# Substitutions in a nanobody against a heavy-metal-associated domain

The target is a heavy-metal-associated domain-containing protein from Sporomusaceae.

Target sequence: MSQQTVFTFTIEGMACNGCRSKAEKALQTVPGVALASVDLASKQARVEGNVSLPLLRQRIEDLGFTTLVQ

Starting nanobody, numbered sequentially along the chain: QVQLQESGGGLVEAGGSLRLSCLGSGLTSSFHVVGWFRQAPGKEREFVASINLYTGVMNYADSVKGRFTISRDNAKNTVYLQMSSLKPEDTAVYYCAGIDSRLERVWGQGTQVTVSS

A model of the two together, with the target as the first chain:
């Protein structure tokens, strides 16, 4: 039985490495996250863990960024 | 493509300690996050611990919290998993894994840890 789910989503409004780092850290500190990475060039986040996508999106949107799932 | 190689596995008695190493050429420049997973016979692979190489944030599975410590040595391009208070249920093949700068997952080959009672 797998306890890990992989989520990818886009973060808009992220213009610099400082923003990328804030977003990455916010995702990493969500309870249940195992691996989290944010790439500035593609604006993609990849998160693996036993965690809900709405919570991940909320944490990013609380920083002032927009999330897109597609 | 950067390769990850685990070492340090072996046979250890319950209550003992073991340190695993994950080495990758250019590991600290090629990965955002590196972690450890394990797979016991007949079970699915499960998360153990991770460290983000840019932010320093560490995460642990509840089953190992307080007993395992993840760390890194950037000069040696190595991530370590210090395992203490080992239990027979910790017996598994341990895999190093990471998410590189292009958001691609990279796996190592695995190292066996066997904890005898």
């Amino acid at each position: 039985m797998s306890q890990q789910t992989v989520f990818t989503f886009t973060i808009e409004g992220m213009a610099c490495n400082g923003c990328r780092s804030k977003a990455e850290k916010a995702l990493q500190t969500v309870p249940g996250v195992a691996l989290a990475s944010v790439d500035l060039a593609s604006k993609q986040a990849r998160v693996e863990g036993n965690v809900s996508l709405p919570l991940l999106r909320q944490r990013i949107e609380d920083l002032g960024f927009t999330t897109l799932v597609q | 493509q950067v390769q990850l190689q685990e070492s340090g596995g072996g046979l250890v008695e319950a209550g003992g300690s073991l340190r695993l190493s994950c080495l990758g050429s250019g590991l600290t420049s090629s990965f955002h996050v590196v972690g450890w997973f394990r797979q016991a016979p007949g079970k699915e692979r499960e998360f153990v611990a991770s460290i983000n190489l840019y932010t320093g944030v560490m995460n642990y599975a509840d089953s190992v919290k307080g007993r395992f410590t993840i760390s890194r040595d950037n000069a040696k391009n190595t991530v370590y998993l210090q395992m203490s208070s080992l239990k027979p249920e910790d017996t598994a093949v341990y895999y190093c894994a990471g998410i590189d700068s292009r958001l691609e997952r990279v796996w190592g080959q695995g190292t066996q840890v066997t904890v005898s009672s």

All structures and binding effects described here are computed predictions, and none has been measured.

## Ser50 to Arg

Changing Ser50 to Arg in the nanobody's CDR2 loop sends computed binding far below that of the starting design, which serves as the template. Serine forms a hydrogen bond to the backbone of target Ala34, in a strand, whereas the mutant cannot be placed reliably on the target. A site so close to the target's backbone probably lacks room for a long, charged side chain.

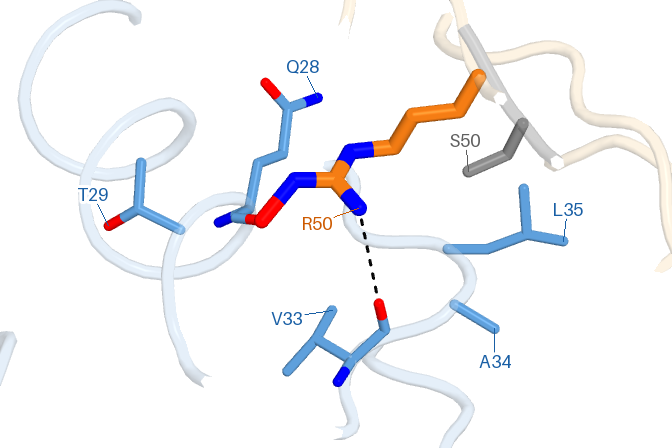
Ser50 to Arg, with the old side chain in gray, the new one in orange, and target residues including Gln28, Ala34 and Leu35 in blue. These views use one predicted model apiece and draw its polar contacts as dashes; the text counts only contacts that most of the models share.

## Thr55 to Asn and Ile99 to Glu

With Thr55 to Asn in CDR2 and Ile99 to Glu in CDR3, the modelled interaction gets much weaker. Thr55 only grazes the target's helix, but Ile99 rests against target Leu35, Ser37 and Arg46 on the strands. The mutant has no dependable binding position. Burying a carboxylate in place of isoleucine is the likelier cause, even with an arginine nearby, although the two substitutions are not separated.

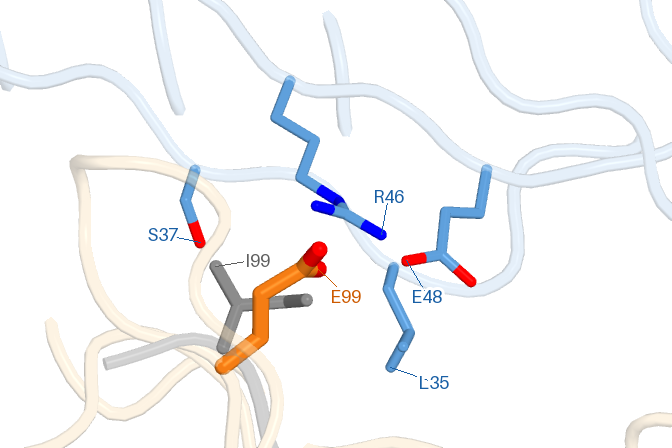
Ile99 to Glu, laid onto the template's pose, with target Leu35, Ser37, Arg46 and Glu48.

## Arg105 to Asn

The CDR3 mutant Arg105 to Asn scores below the template. Arginine here has mixed surroundings, forming a salt bridge with target Glu48 while lying near the positive charge of target Arg46. Neutral asparagine can supply neither the ion pair nor the repulsion, and its own contacts are uncertain. The result suggests that the salt bridge is worth more than the repulsion costs.

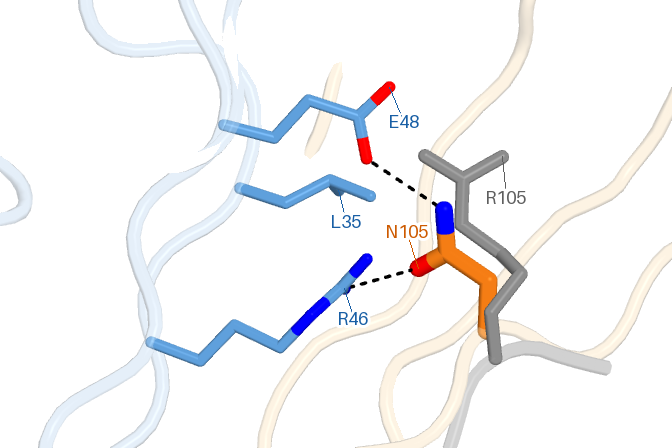
Arg105 to Asn beside target Leu35, Arg46 and Glu48.

## Ser50 to Leu

Substituting Ser50 to Leu makes computed binding go down sharply. Leucine has no hydroxyl to bond with the backbone of target Ala34, and no convincing complex emerges. Since charged and hydrophobic replacements both fare badly, the shared problem is probably added bulk, the missing hydrogen bond, or both.

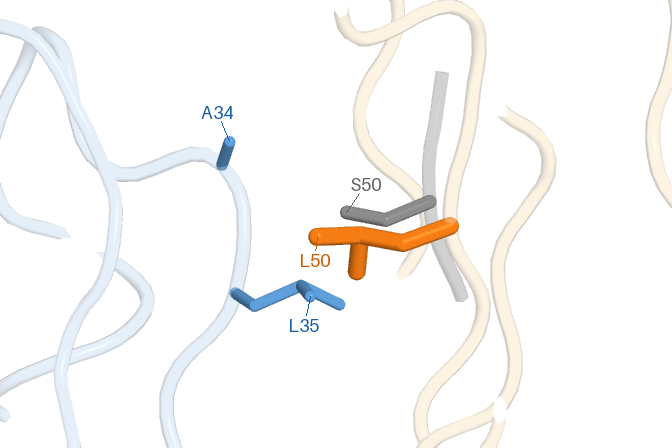
Ser50 to Leu beside target Ala34 and Leu35.

## Tyr54 to Met, Asn59 to Tyr and Ile99 to Lys

This mutant combines Tyr54 to Met and Asn59 to Tyr in CDR2 with Ile99 to Lys in CDR3, and it scores far below the template. Tyr54 has only a faint contact to lose. Asn59, however, hydrogen-bonds to the backbone of target Gln28 and Val33, and Ile99 covers part of the strands. The new contacts cannot be assigned. Either a large ring replacing the compact amide or a charge replacing isoleucine could account for the decline.

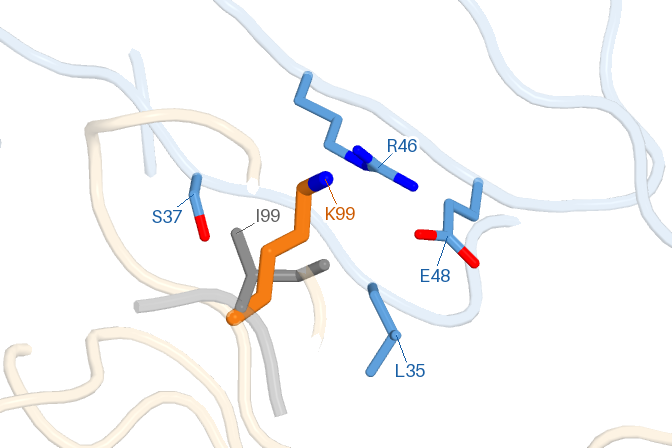
Ile99 to Lys, superimposed on the template's pose, near target Leu35, Ser37, Arg46 and Glu48.

## Asn52 to Lys

After Asn52 to Lys in CDR2, the modelled interaction gets far weaker. Asparagine hydrogen-bonds to target Glu24 and leans on target Gln28, both in the helix. Lysine might seem a natural partner for the glutamate, yet the mutant finds no well-defined fit. Its length may outweigh the attraction, since opposite charges help only when the geometry lets them meet.

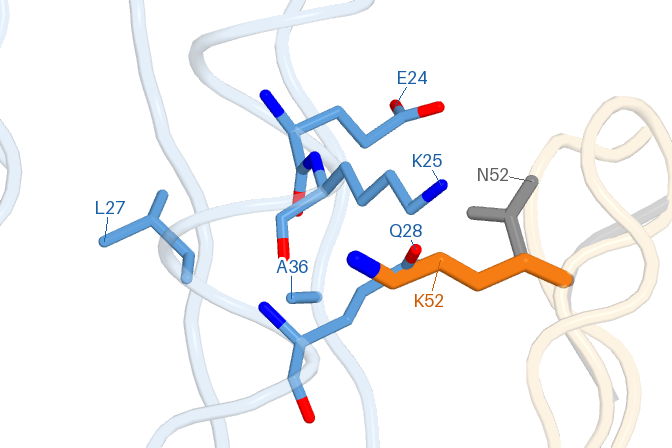
Asn52 to Lys, laid onto the template's pose, among target residues including Glu24, Lys25 and Gln28.

## Ser50 to Tyr, Tyr54 to Ser and Leu103 to Phe

Together, Ser50 to Tyr, Tyr54 to Ser and the CDR3 substitution Leu103 to Phe bring computed binding down steeply. In the template, Leu103 nestles among target Ser37, Asp39, Gln44 and Arg46, while Ser50 bonds to the target's backbone. Both sites now receive aromatic rings, and the mutant's orientation is unresolved. The earlier Ser50 mutants make that position a suspect, without clearing the other two.

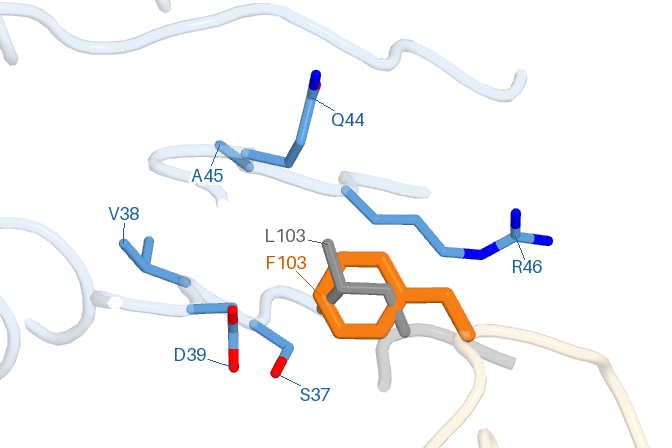
Leu103 to Phe with target Ser37 through Asp39 and Gln44 through Arg46.

## His32 to Asp, Ser50 to Leu and Thr55 to His

A mutant carrying His32 to Asp in CDR1, Ser50 to Leu and Thr55 to His scores far below the template, still the starting design. His32 hydrogen-bonds to target Glu24 and touches target Arg20 and Ser37. Aspartate might be repelled by that glutamate, but there is no trustworthy complex to show it. Leu50 is very damaging alone, so little can be concluded about its companions.

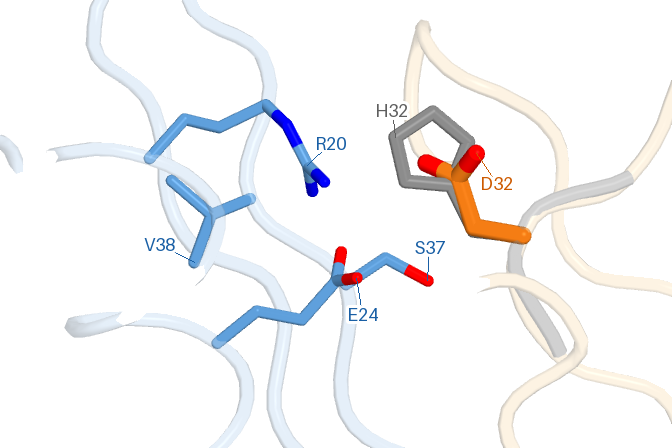
His32 to Asp, placed on the template's pose, with target Arg20, Glu24, Ser37 and Val38.

## Tyr54 to His

With Tyr54 to His in CDR2, computed binding goes up, and this mutant becomes the template. Tyrosine merely brushes target Arg20 and Glu24, whereas histidine lies against the arginine and hydrogen-bonds to the glutamate. The smaller ring apparently presents a donor at a more useful distance. This seems to outweigh two lost packing contacts, binder Glu44 with target Ser2 and binder Leu103 with target Arg46.

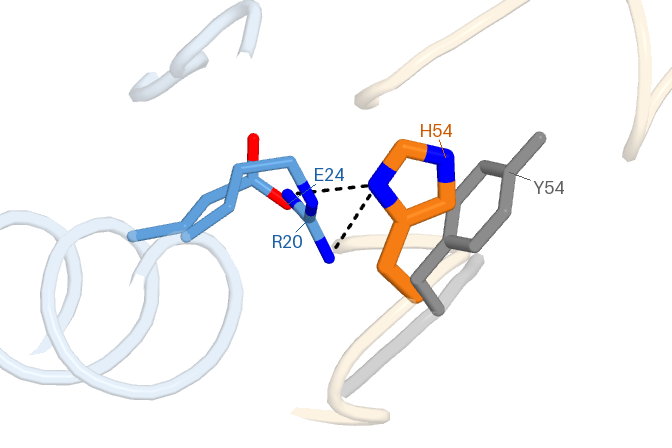
Tyr54 to His beside target Arg20 and Glu24.

## His32 to Asn, Asn52 to Ser and Val57 to Pro

When His32 to Asn in CDR1 joins Asn52 to Ser and Val57 to Pro in CDR2, the modelled interaction gets stronger, and all three pass into the template. Asn32 keeps histidine's hydrogen bonds to target Glu24 and the Val38 backbone, and adds one to target Ser37. Pro57 retains valine's packing against target Lys25 and Gln28, extends it to Thr29, and bonds to Gln28 through its backbone.

Ser52 still touches target Gln28 but gives up the hydrogen bonds that Asn52 makes in the His54 template, to target Glu24, Gln28 and the Ala36 backbone. Elsewhere, binder Ser50 gains a bond to target Gln28, binder Leu103 again rests on target Arg46, and binder His54 loses its bond to target Glu24. The polar network is thus rearranged, and the gain belongs to the set as a whole.

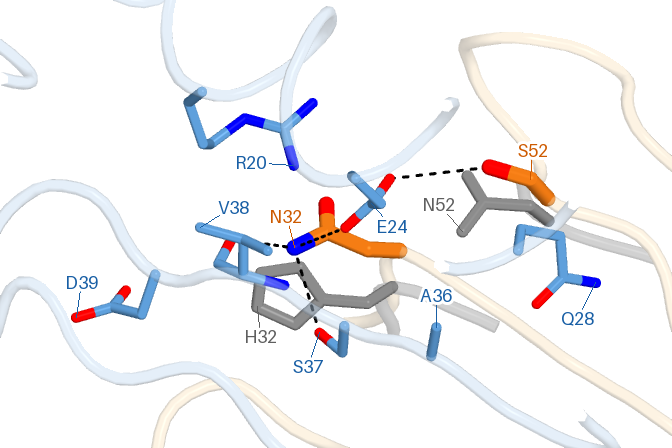
His32 to Asn and Asn52 to Ser, with target residues including Glu24, Gln28, Ser37 and Val38.

## Pro57 to Ser

The single substitution Pro57 to Ser drives computed binding down by a wide margin. Proline spans Lys25, Gln28 and Thr29 on the target's helix, while serine reaches only Gln28. Nearby binder Thr55 also loses its packing against target Lys25. The proline ring probably provides both a nonpolar surface and a restraint on the shape of CDR2.

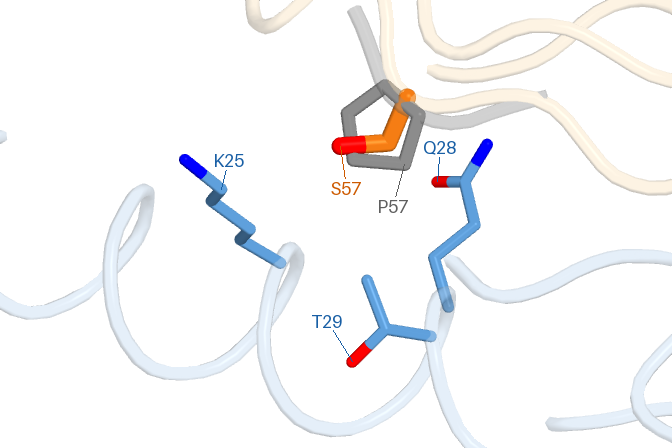
Pro57 to Ser facing target Lys25, Gln28 and Thr29.

## Ile99 to Asn

Ile99 to Asn, in CDR3, scores far below the template. Isoleucine's snug contact with target Leu35, Ser37 and Arg46 gives way to an uncertain arrangement of the two proteins. Asparagine is uncharged and not much smaller, so this isolated change points to a need for nonpolar surface. That reading also fits the earlier mutants containing glutamate or lysine here.

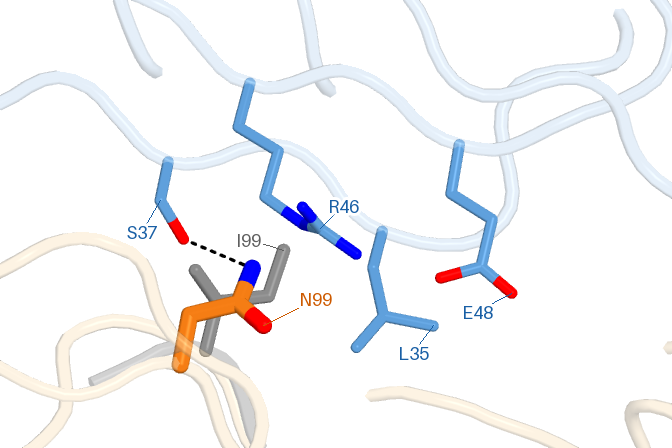
Ile99 to Asn with target Leu35, Ser37, Arg46 and Glu48.

## Thr28 to Ile and Ser101 to Gly

Pairing Thr28 to Ile in CDR1 with Ser101 to Gly in CDR3 gives a mutant that scores above the template and replaces it. Binder position 28 has no lasting target contact in either form. Ser101 skims target Asp39, and Gly101 skims both Val38 and Asp39.

The clearer changes lie elsewhere: binder Asn32 now packs against target Ser37, and the backbone of binder Asp100 hydrogen-bonds to the same serine, while binder Pro57 loses its backbone bond to target Gln28. Glycine's flexibility may let CDR3 settle against the strand, but a contribution from Ile28 cannot be excluded.

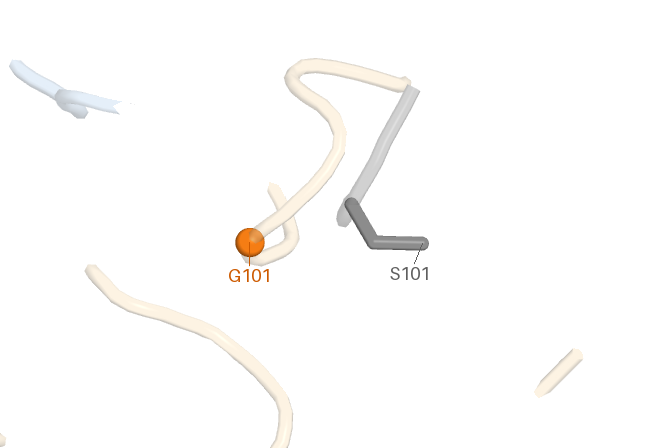
Ser101 to Gly, with no target residue close enough to be drawn.

## Val33 to Leu and Pro57 to Gln

With the nanobody's Val33 to Leu in CDR1 and Pro57 to Gln in CDR2, the modelled interaction gets much weaker. Binder Val33 sits against target Leu35, and Pro57 against the helix; where their replacements would lie is unclear. Losing proline is already costly in the serine mutant, so it remains open whether the longer leucine adds any harm.

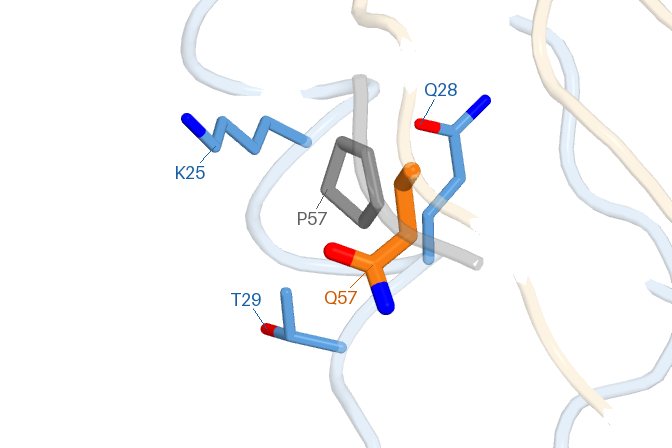
Pro57 to Gln beside target Lys25, Gln28 and Thr29.

## Gly101 to Tyr

On changing Gly101 to Tyr, computed binding goes down. The large ring achieves only a glancing contact with target Asp39. Meanwhile binder Ile99 loses its packing against target Glu48, and binder Asp100 loses its backbone bond to target Ser37. Position 101 appears to act through the shape of CDR3, influencing how its neighbours meet the target.

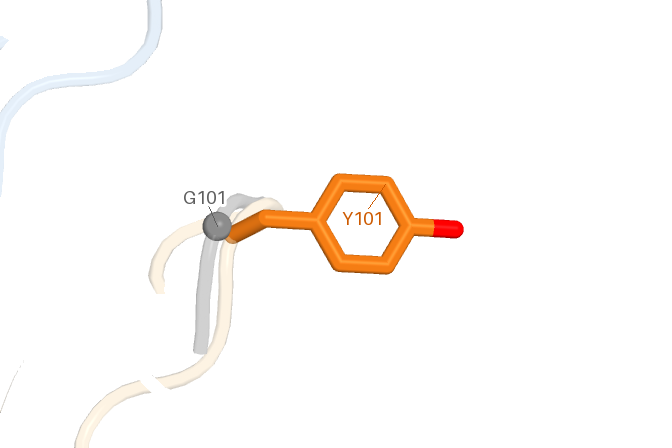
Gly101 to Tyr, with no target residue near enough to appear.

## Val33 to Tyr and Thr55 to Asp

The double mutant Val33 to Tyr and Thr55 to Asp scores far below the template. Binder Val33 meets target Leu35, and Thr55 by now rests on target Ser21 and Lys25. No reliable complex is predicted for the mutant. Tyrosine may crowd the valine's site, or aspartate may pay more to shed water than it gains near the lysine; the effects cannot be told apart.

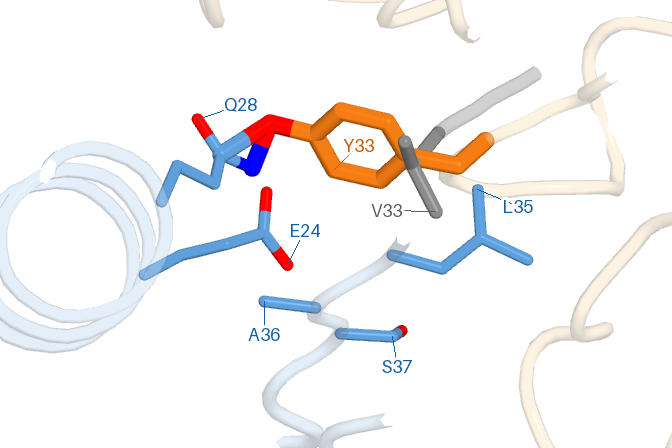
Binder Val33 to Tyr with target Glu24, Gln28 and Leu35 through Ser37.

## Ser50 to Ala and Asn59 to Met

Making Ser50 to Ala and Asn59 to Met together in CDR2 leaves the modelled interaction far weaker. In the template, Ser50 hydrogen-bonds to target Gln28 and the Ala34 backbone, and Asn59 to the backbone of target Gln28 and Val33. The mutant's placement is doubtful, and neither new side chain is suited to making these bonds. Alanine adds no bulk, which suggests that polarity matters at one or both sites.

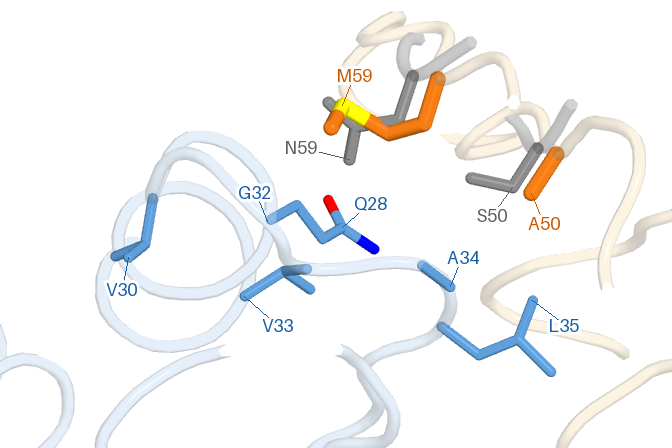
Asn59 to Met and Ser50 to Ala, with target residues including Gln28, Val33 and Ala34.

## Ser52 to Asn and Gly101 to Ser

Ser52 to Asn and Gly101 to Ser restore two starting residues, and computed binding goes down greatly. Asn52 trades serine's packing against target Gln28 for a hydrogen bond to target Glu24, while Ser101 hardly reaches target Asp39. In CDR3, Ile99 loses its packing with target Glu48, and Leu103 its backbone bond to target Arg46. The regained hydrogen bond apparently cannot offset these losses, though neither substitution can be blamed alone.

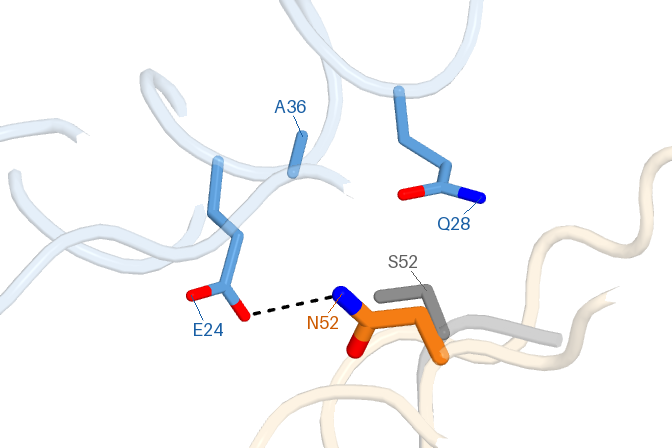
Ser52 to Asn near target Glu24, Gln28 and Ala36.

## Leu103 to Phe

Tested alone, Leu103 to Phe scores far below the template. Leucine bridges two target strands, touching Ser37, Val38 and Asp39 on one and Gln44 and Arg46 on the other. Phenylalanine keeps the backbone bond to target Arg46 but packs only against Gln44, Ala45 and Arg46.

The disturbance spreads. Binder Asn32, Ser50 and Asn59 lose hydrogen bonds to the target's Val38 backbone, Gln28 and Val33 backbone, respectively. Binder Ser52 and Thr55 gain bonds to target Gln28, and Asn59 gains packing against target Val33. The rigid ring seems to shift the whole nanobody into a poorer fit.

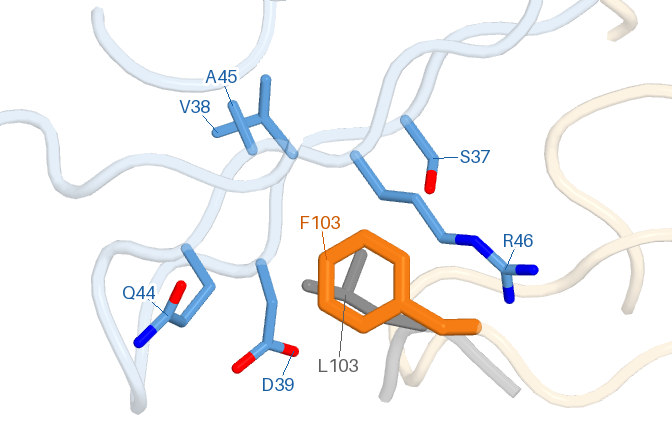
Leu103 to Phe among target Ser37, Val38, Asp39, Gln44, Ala45 and Arg46.

## The resulting design

The best design carries Thr28 to Ile, His32 to Asn, Asn52 to Ser, Tyr54 to His, Val57 to Pro and Ser101 to Gly. Its computed binding is far above that of the starting nanobody, and its interface is predicted with confidence.

Final sequence: QVQLQESGGGLVEAGGSLRLSCLGSGLISSFNVVGWFRQAPGKEREFVASISLHTGPMNYADSVKGRFTISRDNAKNTVYLQMSSLKPEDTAVYYCAGIDGRLERVWGQGTQVTVSS

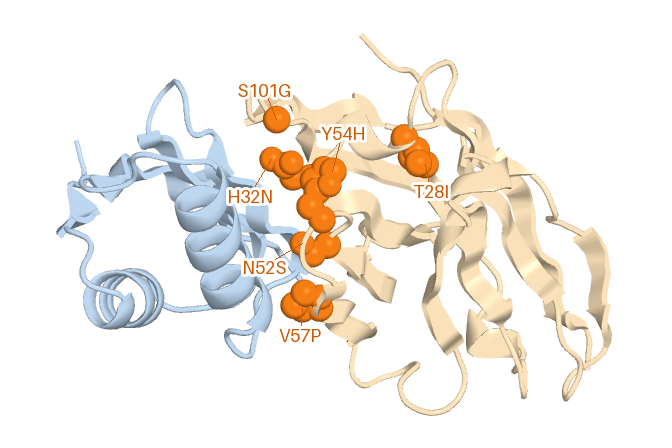
The final complex, with the target in pale blue, the nanobody in pale orange, and side chains that differ from the start as orange spheres.

## What the target asks of a binder

On the target's strands, the predictions favor nonpolar packing supported by backbone hydrogen bonds. Binder Val33, Ile99 and framework Phe37 gather around target Leu35, framework Phe47 covers target Ala34, and Leu103 reaches across two strands. Aliphatic side chains are preferred at binder positions 99 and 103, with a flexible glycine at 101 and an arginine at 105 to pair with target Glu48.

Along the helix and the adjoining strand, they favor short polar side chains. Binder Asn32, Ser50 and Asn59 supply hydrogen bonds, many to the target's backbone, while Ser52, Thr55 and especially the rigid Pro57 lie against the helix. Histidine improves on tyrosine at 54 when introduced, although it is not among the final design's steady contacts.

The predictions argue against bulk at binder position 50, lysine at 52, loss of proline at 57, polar or charged residues at 99, and aromatic rings at 101 or 103. They also discourage removing the polar groups at 50 and 59 together. On this surface, a close fit appears to count for more than an added charge or a single extra hydrogen bond.